# Nanobody design against a thioredoxin-like fold protein

The target is a thioredoxin-like fold domain-containing protein from unclassified Candidatus Peregrinibacteria, possibly a single domain of it.

Target sequence: MTTFEVISADCPLCRTTLKTLRSAIEKRGCGCKVVEHRCQGDECCEPAKSHDVKAVPTVIRDGKTVHVGKLTQQEAEALLPSR

Starting nanobody, numbered sequentially along the chain: QVQLQESGGGLVQAGGSLRLSCAASERTLSNYFVGWFRQGPGKEREFAAAISWDGDDTYYADSVKGRFTISRDNDKNTVYLQMNSLKPDDTAVYYCAANRTTENGFFAFSRAYDYWGQGTQVTVSS

All structures and binding outcomes here are computed predictions, not measurements.

## Phe106Ala, Phe107Ile, Arg111Lys

In the binder's CDR3, Phe106 rests on target Cys11 and Val56, and Phe107 on Lys54 and Ala55. Arg111 forms a salt bridge with target Asp52 and hydrogen-bonds to the Ala48 and Val53 backbone.

For this variant, predicted binding is lower than for the starting design, which remains the running best. No reliable pose emerges. Alanine offers little hydrophobic surface, and lysine probably cannot reproduce arginine's spread of hydrogen bonds.

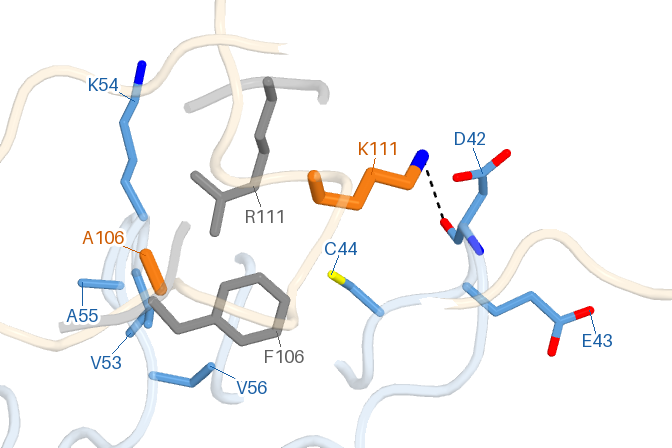
Phe106Ala and Arg111Lys near target Val53 to Val56, with old side chains gray, new ones orange and target residues blue. These views use one predicted model apiece and draw its polar contacts as dashes; the discussion ignores those that don't recur across predictions.

## Arg111Phe, Ala112Val

Binder Arg111 makes the polar contacts just described, and Ala112 lies against target Lys54.

The model judges the pair detrimental and cannot place the binder with confidence. Phenylalanine can supply neither the salt bridge nor the side-chain hydrogen bonds, a likely cost.

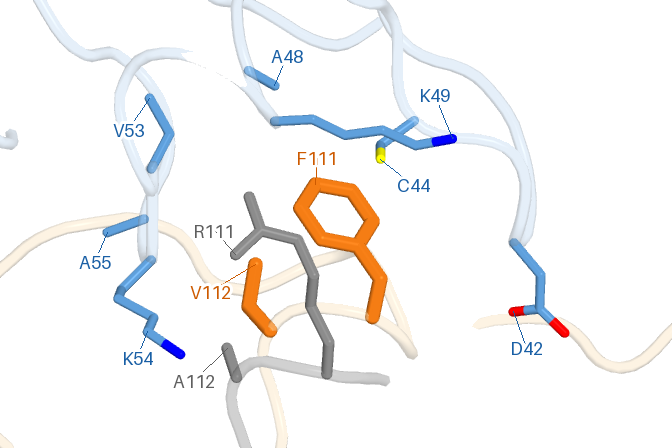
Arg111Phe and Ala112Val near target Ala48, Val53 and Lys54.

## Asn104Gln, Phe109Ile

Binder Asn104 grazes target Val68, Gly69 and Lys70, while Phe109 nestles among Cys39, Cys44, Lys54 and Val56.

The predicted consequence is weakened binding, with the pose uncertain. Branched isoleucine may fill that hollow less well than a flat ring.

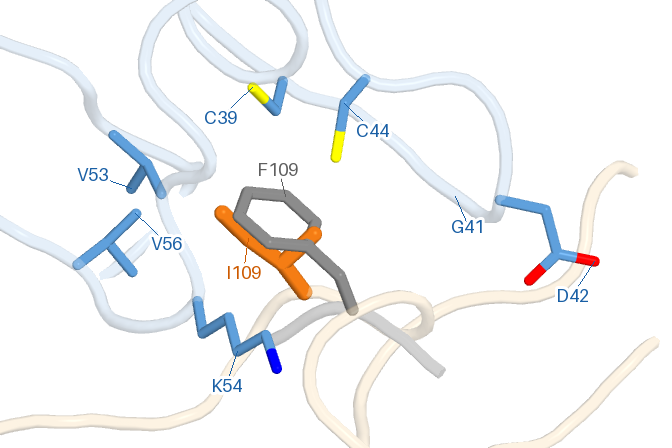
Phe109Ile near target Cys39, Cys44 and Val56.

## Glu103Pro, Asn104His, Gly105Ser

These CDR3 residues only skim the target: Glu103 at Val68, Asn104 at Val68 to Lys70, and Gly105 at Ala55, Val56 and Gly69.

For this trio, computed binding is lower, and no dependable pose forms. Such light contacts explain little, though proline may restrict the loop's shape.

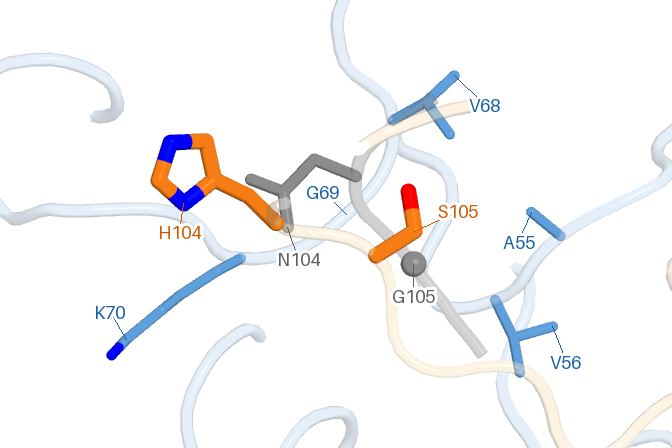
Asn104His and Gly105Ser near target Val68, Gly69 and Lys70.

## Phe109Thr, Ala112Pro

Binder Phe109 occupies the hollow by target Cys39 and Val56, and Ala112 meets Lys54.

The predicted verdict is detrimental, with the binder's placement unresolved. Small, polar threonine probably underfills the hollow, and proline removes a backbone NH.

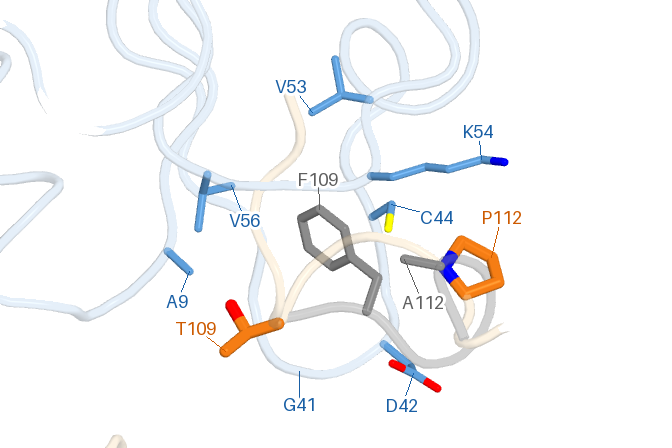
Phe109Thr and Ala112Pro, overlaid on the earlier design's pose, near target Cys44, Lys54 and Val56.

## Phe106Pro, Phe107Tyr

Binder Phe106 covers target Cys11 and Val56 and forms a backbone-to-backbone hydrogen bond with Val56. Phe107 leans on Lys54 and Ala55.

The expected consequence is weaker binding, without a trustworthy pose. Proline lacks an amide hydrogen and may disrupt the backbone pairing.

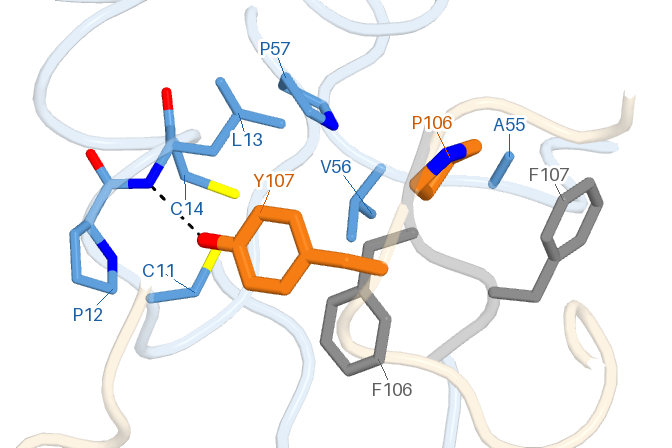
Phe106Pro and Phe107Tyr near target Cys11, Ala55 and Val56.

## Asn99Gly, Glu103Lys, Asn104Tyr

Binder Asn99 makes no lasting target contact, while Glu103 and Asn104 brush the stretch from target Val68 to Lys70.

For these mutations, modelled binding is lower, and the pose is unclear. The old contacts offer no explanation, although glycine could loosen the base of CDR3.

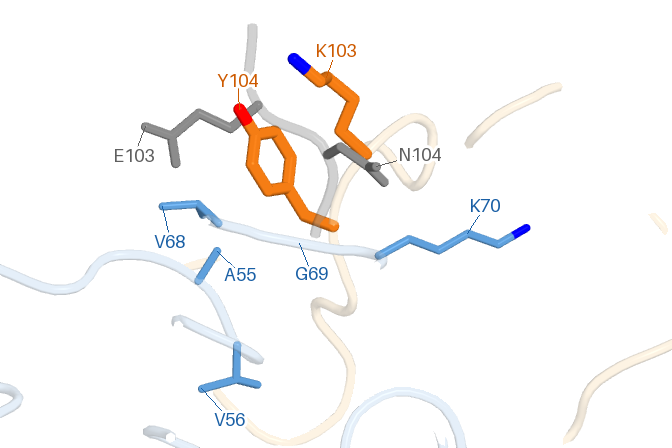
Asn104Tyr and Glu103Lys near target Val68 and Lys70.

## Phe109Tyr, Ser110Thr

Binder Phe109 sits in its hollow, and Ser110 hydrogen-bonds to target Asp42, with both backbone and side chain involved.

The model rates the variant detrimental and settles on no firm pose. An added hydroxyl or methyl may be hard to accommodate in this close fit.

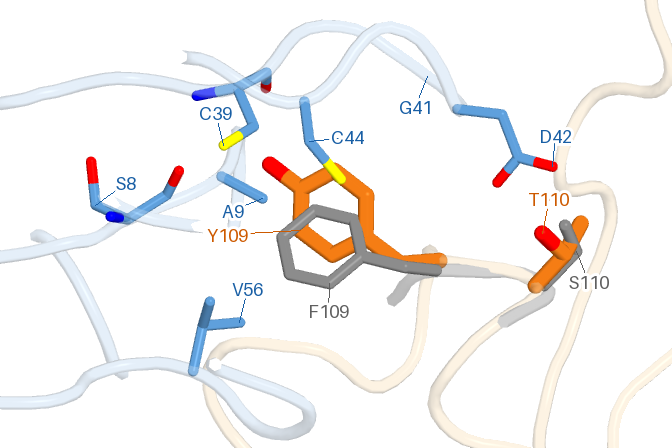
Phe109Tyr and Ser110Thr, overlaid on the earlier design's pose, near target Cys39, Asp42 and Cys44.

## Arg100Glu, Gly105Ala

Binder Arg100 has no persistent target contact, and Gly105 lightly meets target Ala55, Val56 and Gly69.

The predicted consequence is strengthened binding, and this becomes the running best. Glu100 stays off the target, while Ala105 also grazes Leu13 and Val68. Binder Asn104 gains a backbone-to-backbone hydrogen bond with target Lys70, though Phe107 leaves Lys54. Alanine may steady the loop, but the charge reversal could also contribute.

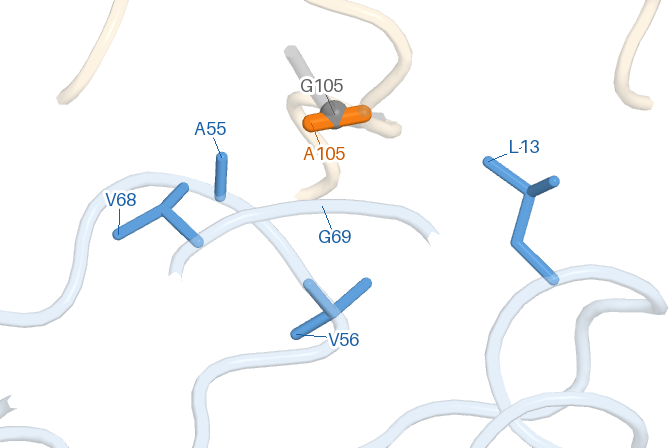
Gly105Ala near target Leu13, Ala55 and Val68.

## Phe106Leu, Ala108Ile

Binder Phe106 lies over target Cys11 and Val56, whereas Ala108 hardly reaches Asp42, Lys54 and Val56.

For this pair, predicted binding is higher, and both mutations are carried forward. Leu106 keeps the old packing and backbone bond. Ile108 fits against target Cys39, Gln40, Gly41 and Val56, and binder Phe109 adds Ala55. Isoleucine plausibly fills space that alanine leaves empty, though neither mutation is tested alone.

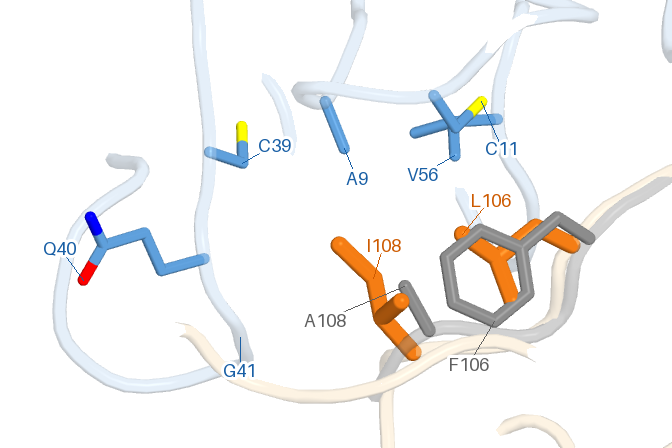
Phe106Leu and Ala108Ile near target Cys11, Cys39 and Val56.

## Glu103Pro, Leu106Val, Ser110Asp

Binder Glu103 skims target Val68, Leu106 contacts Cys11 and Val56, and Ser110 hydrogen-bonds to Asp42.

The computed verdict is detrimental. Pro103 and Asp110 lose touch with the target, Val106 keeps Val56 but loses Cys11, and binder Ile108 slips off Gly41. Valine seems too short, and target Asp42 probably repels the new aspartate.

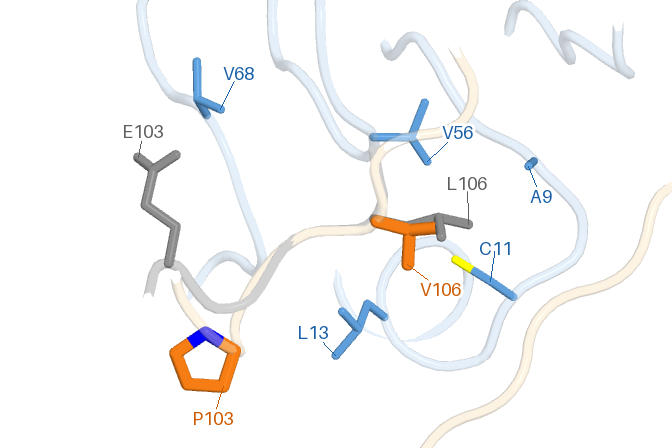
Leu106Val and Glu103Pro near target Cys11, Val56 and Val68.

## Ala105Gly, Phe109Asn

Binder Ala105 brushes target Leu13, Ala55, Val56 and Gly69. Phe109 is now surrounded by target Cys39, Gly41, Ala48 and Val53 to Val56.

The predicted consequence is greatly weakened binding, with no credible pose. A small amide likely suits this mostly nonpolar hollow poorly, and restoring glycine may loosen the loop.

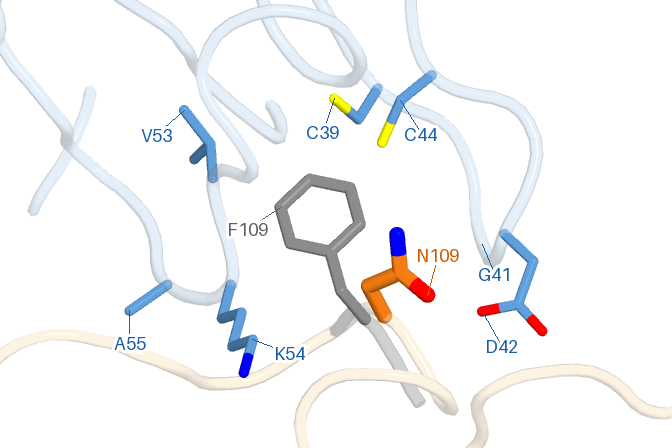
Phe109Asn near target Cys39, Val53 and Ala55.

## Tyr59Ile, Phe109Asn

Tyr59, in the binder's CDR2, rests on target Leu13, and Phe109 fills the hollow.

For this variant, expected binding is much lower. Ile59 contacts target Cys11, and Asn109 merely grazes Asp42, Val53 and Lys54. Binder Leu106 and Ile108 both lose their packing against Val56, and Ile108 also leaves Gly41. This suggests the Phe109 ring helps seat its neighbours.

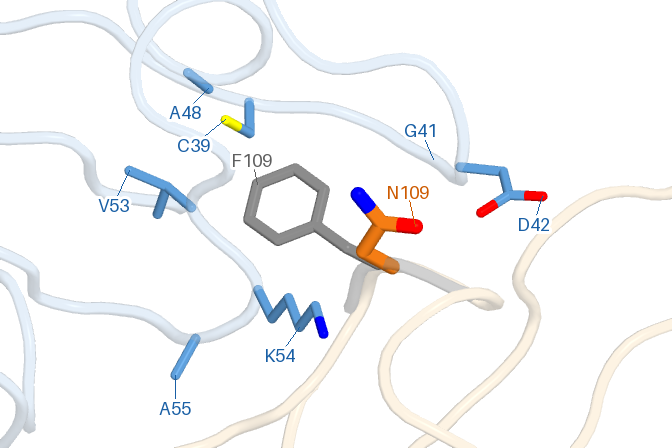
Phe109Asn near target Asp42, Val53 and Lys54.

## Asn104Glu, Ser110Arg, Ala112Glu

Binder Asn104 pairs with the backbone of target Lys70, Ser110 bonds to Asp42, and Ala112 touches Lys54.

The model finds the change roughly inconsequential, and the running best stands. Glu104 keeps the backbone bond and Glu112 adds a salt bridge to Lys54, but Arg110 only brushes Asp42. Binder Asp57, Tyr59 and Glu103 gain packing, while Leu106 and Ile108 lose some. Gains and losses may cancel.

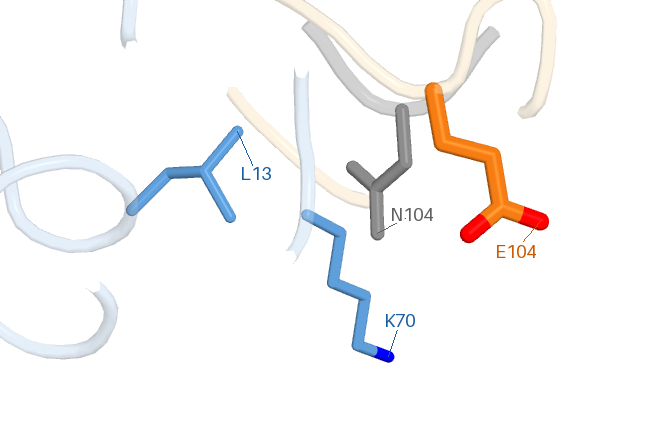
Asn104Glu near target Leu13 and Lys70.

## Leu106Met, Phe107Leu, Phe109Ile

Binder Leu106 contacts target Cys11 and Val56, Phe107 covers Ala55, and Phe109 holds the hollow.

The modelled consequence is sharply weakened binding, with no reliable pose. All the replacements are hydrophobic, so shape probably matters. Losing the Phe109 ring is the leading suspect, as in earlier rounds.

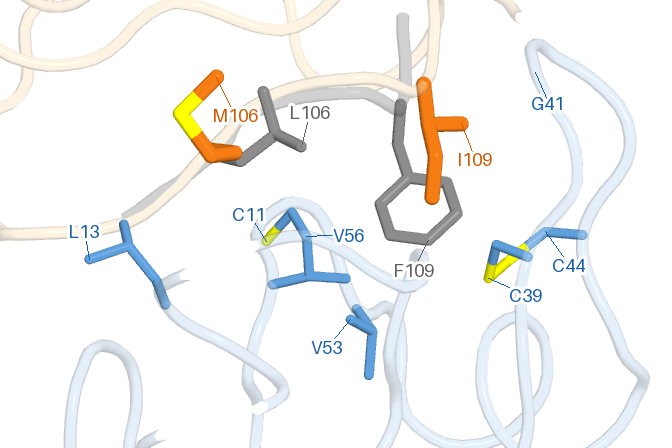
Phe109Ile and Leu106Met near target Cys11, Cys39 and Val56.

## Ala105Val, Phe107Tyr, Phe109Asn

Binder Ala105 lies lightly by target Ala55 and Gly69, Phe107 rests on Ala55, and Phe109 occupies the hollow.

For this trio, predicted binding is lower. Val105 presses against target Ala55, Val68 and Gly69, and Tyr107 keeps Ala55. Asn109 again makes only glancing contact, and binder Arg111 loses its bond to Ala48. The drop is milder than with the other Asn109 variants, so valine's packing may partly compensate.

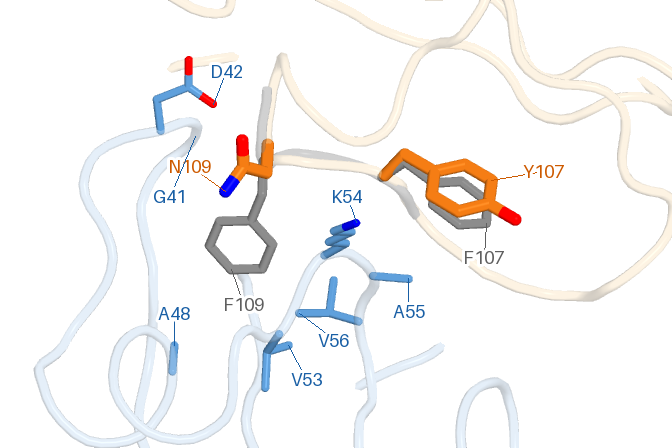
Phe109Asn and Phe107Tyr near target Val53, Lys54 and Ala55.

## Ile108Val, Phe109Trp, Arg111Ser

Binder Ile108 lies along target Cys39 to Gly41 and Val56, beside Phe109 in the hollow. Arg111 engages target Asp52, Ala48 and Val53.

The predicted verdict is strongly detrimental. Trp109 makes broad contact and hydrogen-bonds to the backbone of target Glu43, but Val108 retains only faint contacts and Ser111 has no stable ones. The shortened neighbours could account for the loss, leaving tryptophan's own effect unknown.

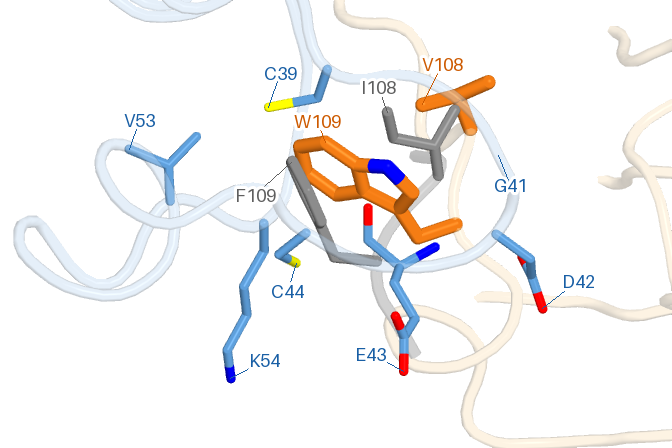
Phe109Trp and Ile108Val near target Cys39, Glu43 and Cys44.

## Thr101Ser, Thr102Arg, Phe107Leu

Binder Thr101 and Thr102 have no consistent target contact, and Phe107 sits on target Ala55.

The computed consequence is strengthened binding, making this the running best. Ser101 and Arg102 stay off the target, and Leu107 keeps Ala55. Binder Asp57 now meets target Leu13, Tyr59 meets Ala9, and framework Asp62 hydrogen-bonds to Gln40. Leu106 gives up its packing with Val56, and Phe109 with Ala55. The binder may settle slightly differently, but no single mutation can be credited.

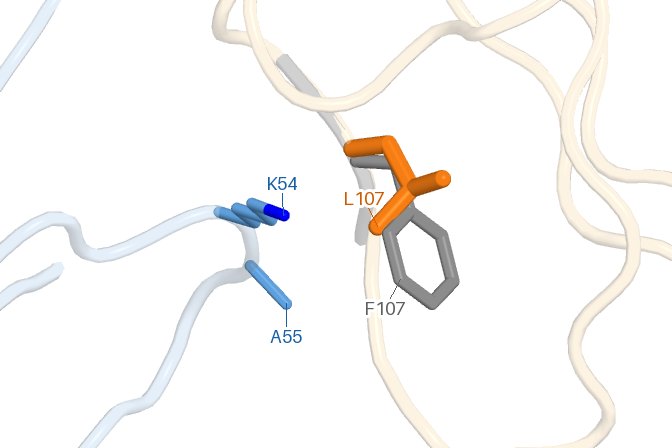
Phe107Leu near target Lys54 and Ala55.

## Phe33Gly, Asn104Tyr

Phe33, in the binder's CDR1, makes no sustained target contact. Asn104 lies against target Lys70 and pairs with its backbone.

For this pair, predicted binding is lower. Gly33 remains off the target, and Tyr104 keeps the backbone bond but loses the packing. Binder Asp62 loses its backbone bond with target Gln40, and Leu106 leaves Leu13. Tyrosine may fit poorly, or removing Phe33 may deprive the loops of internal support.

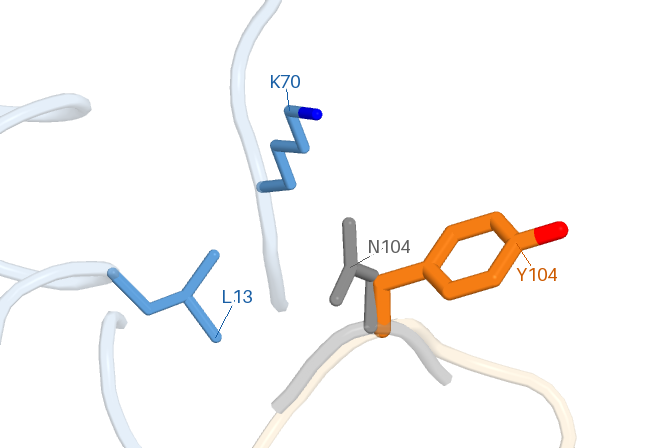
Asn104Tyr near target Leu13 and Lys70.

## The overall best design

The best design carries Arg100Glu, Thr101Ser, Thr102Arg, Gly105Ala, Phe106Leu, Phe107Leu and Ala108Ile. It is predicted to bind far better than the start, with a confidently modelled interface.

Final sequence: QVQLQESGGGLVQAGGSLRLSCAASERTLSNYFVGWFRQGPGKEREFAAAISWDGDDTYYADSVKGRFTISRDNDKNTVYLQMNSLKPDDTAVYYCAANESRENALLIFSRAYDYWGQGTQVTVSS

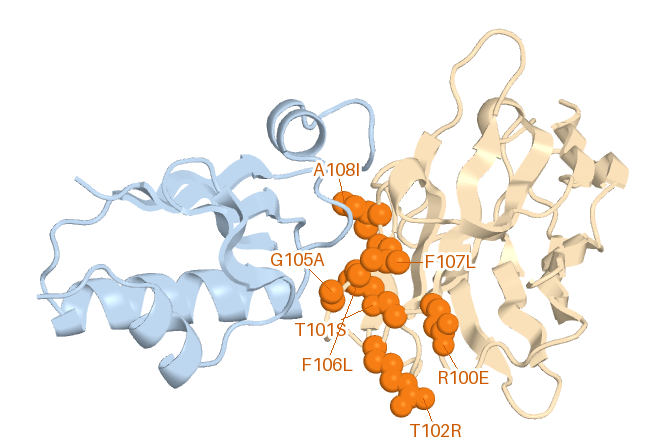
The final complex, with the target pale blue, the binder pale orange and side chains that differ from the start as orange spheres.

## What the predictions favor

The predictions favor a hydrophobic CDR3 core centred on Phe109, in the hollow lined by target Ile7, Cys39, Gly41, Ala48, Val53, Lys54 and Val56. Every variant replacing it fares worse, though always alongside other mutations. Beside it, Ile108 reaches target Cys39, Gly41 and Val56, Leu106 covers Cys11 and Leu13, and leucine suffices at 107 against Ala55. Small alanine suits 105.

Around this core, the favored design has Ser110 hydrogen-bonding to target Asp42, and Arg111 bridging Asp42 and Asp52 while bonding to the Ala48 and Val53 backbone. Binder positions 104 and 106 pair with the backbones of target Lys70 and Val56. Outside CDR3, Asp57, Tyr59 and Asp62 add contacts at target Leu13, Ala9, Asp10 and Gln40.

Judging from mutations made in combination, the predictions disfavor proline in the contacting loop, shorter side chains at 106, 108 or 109, an acid at 110 facing target Asp42, and any tested replacement of Arg111.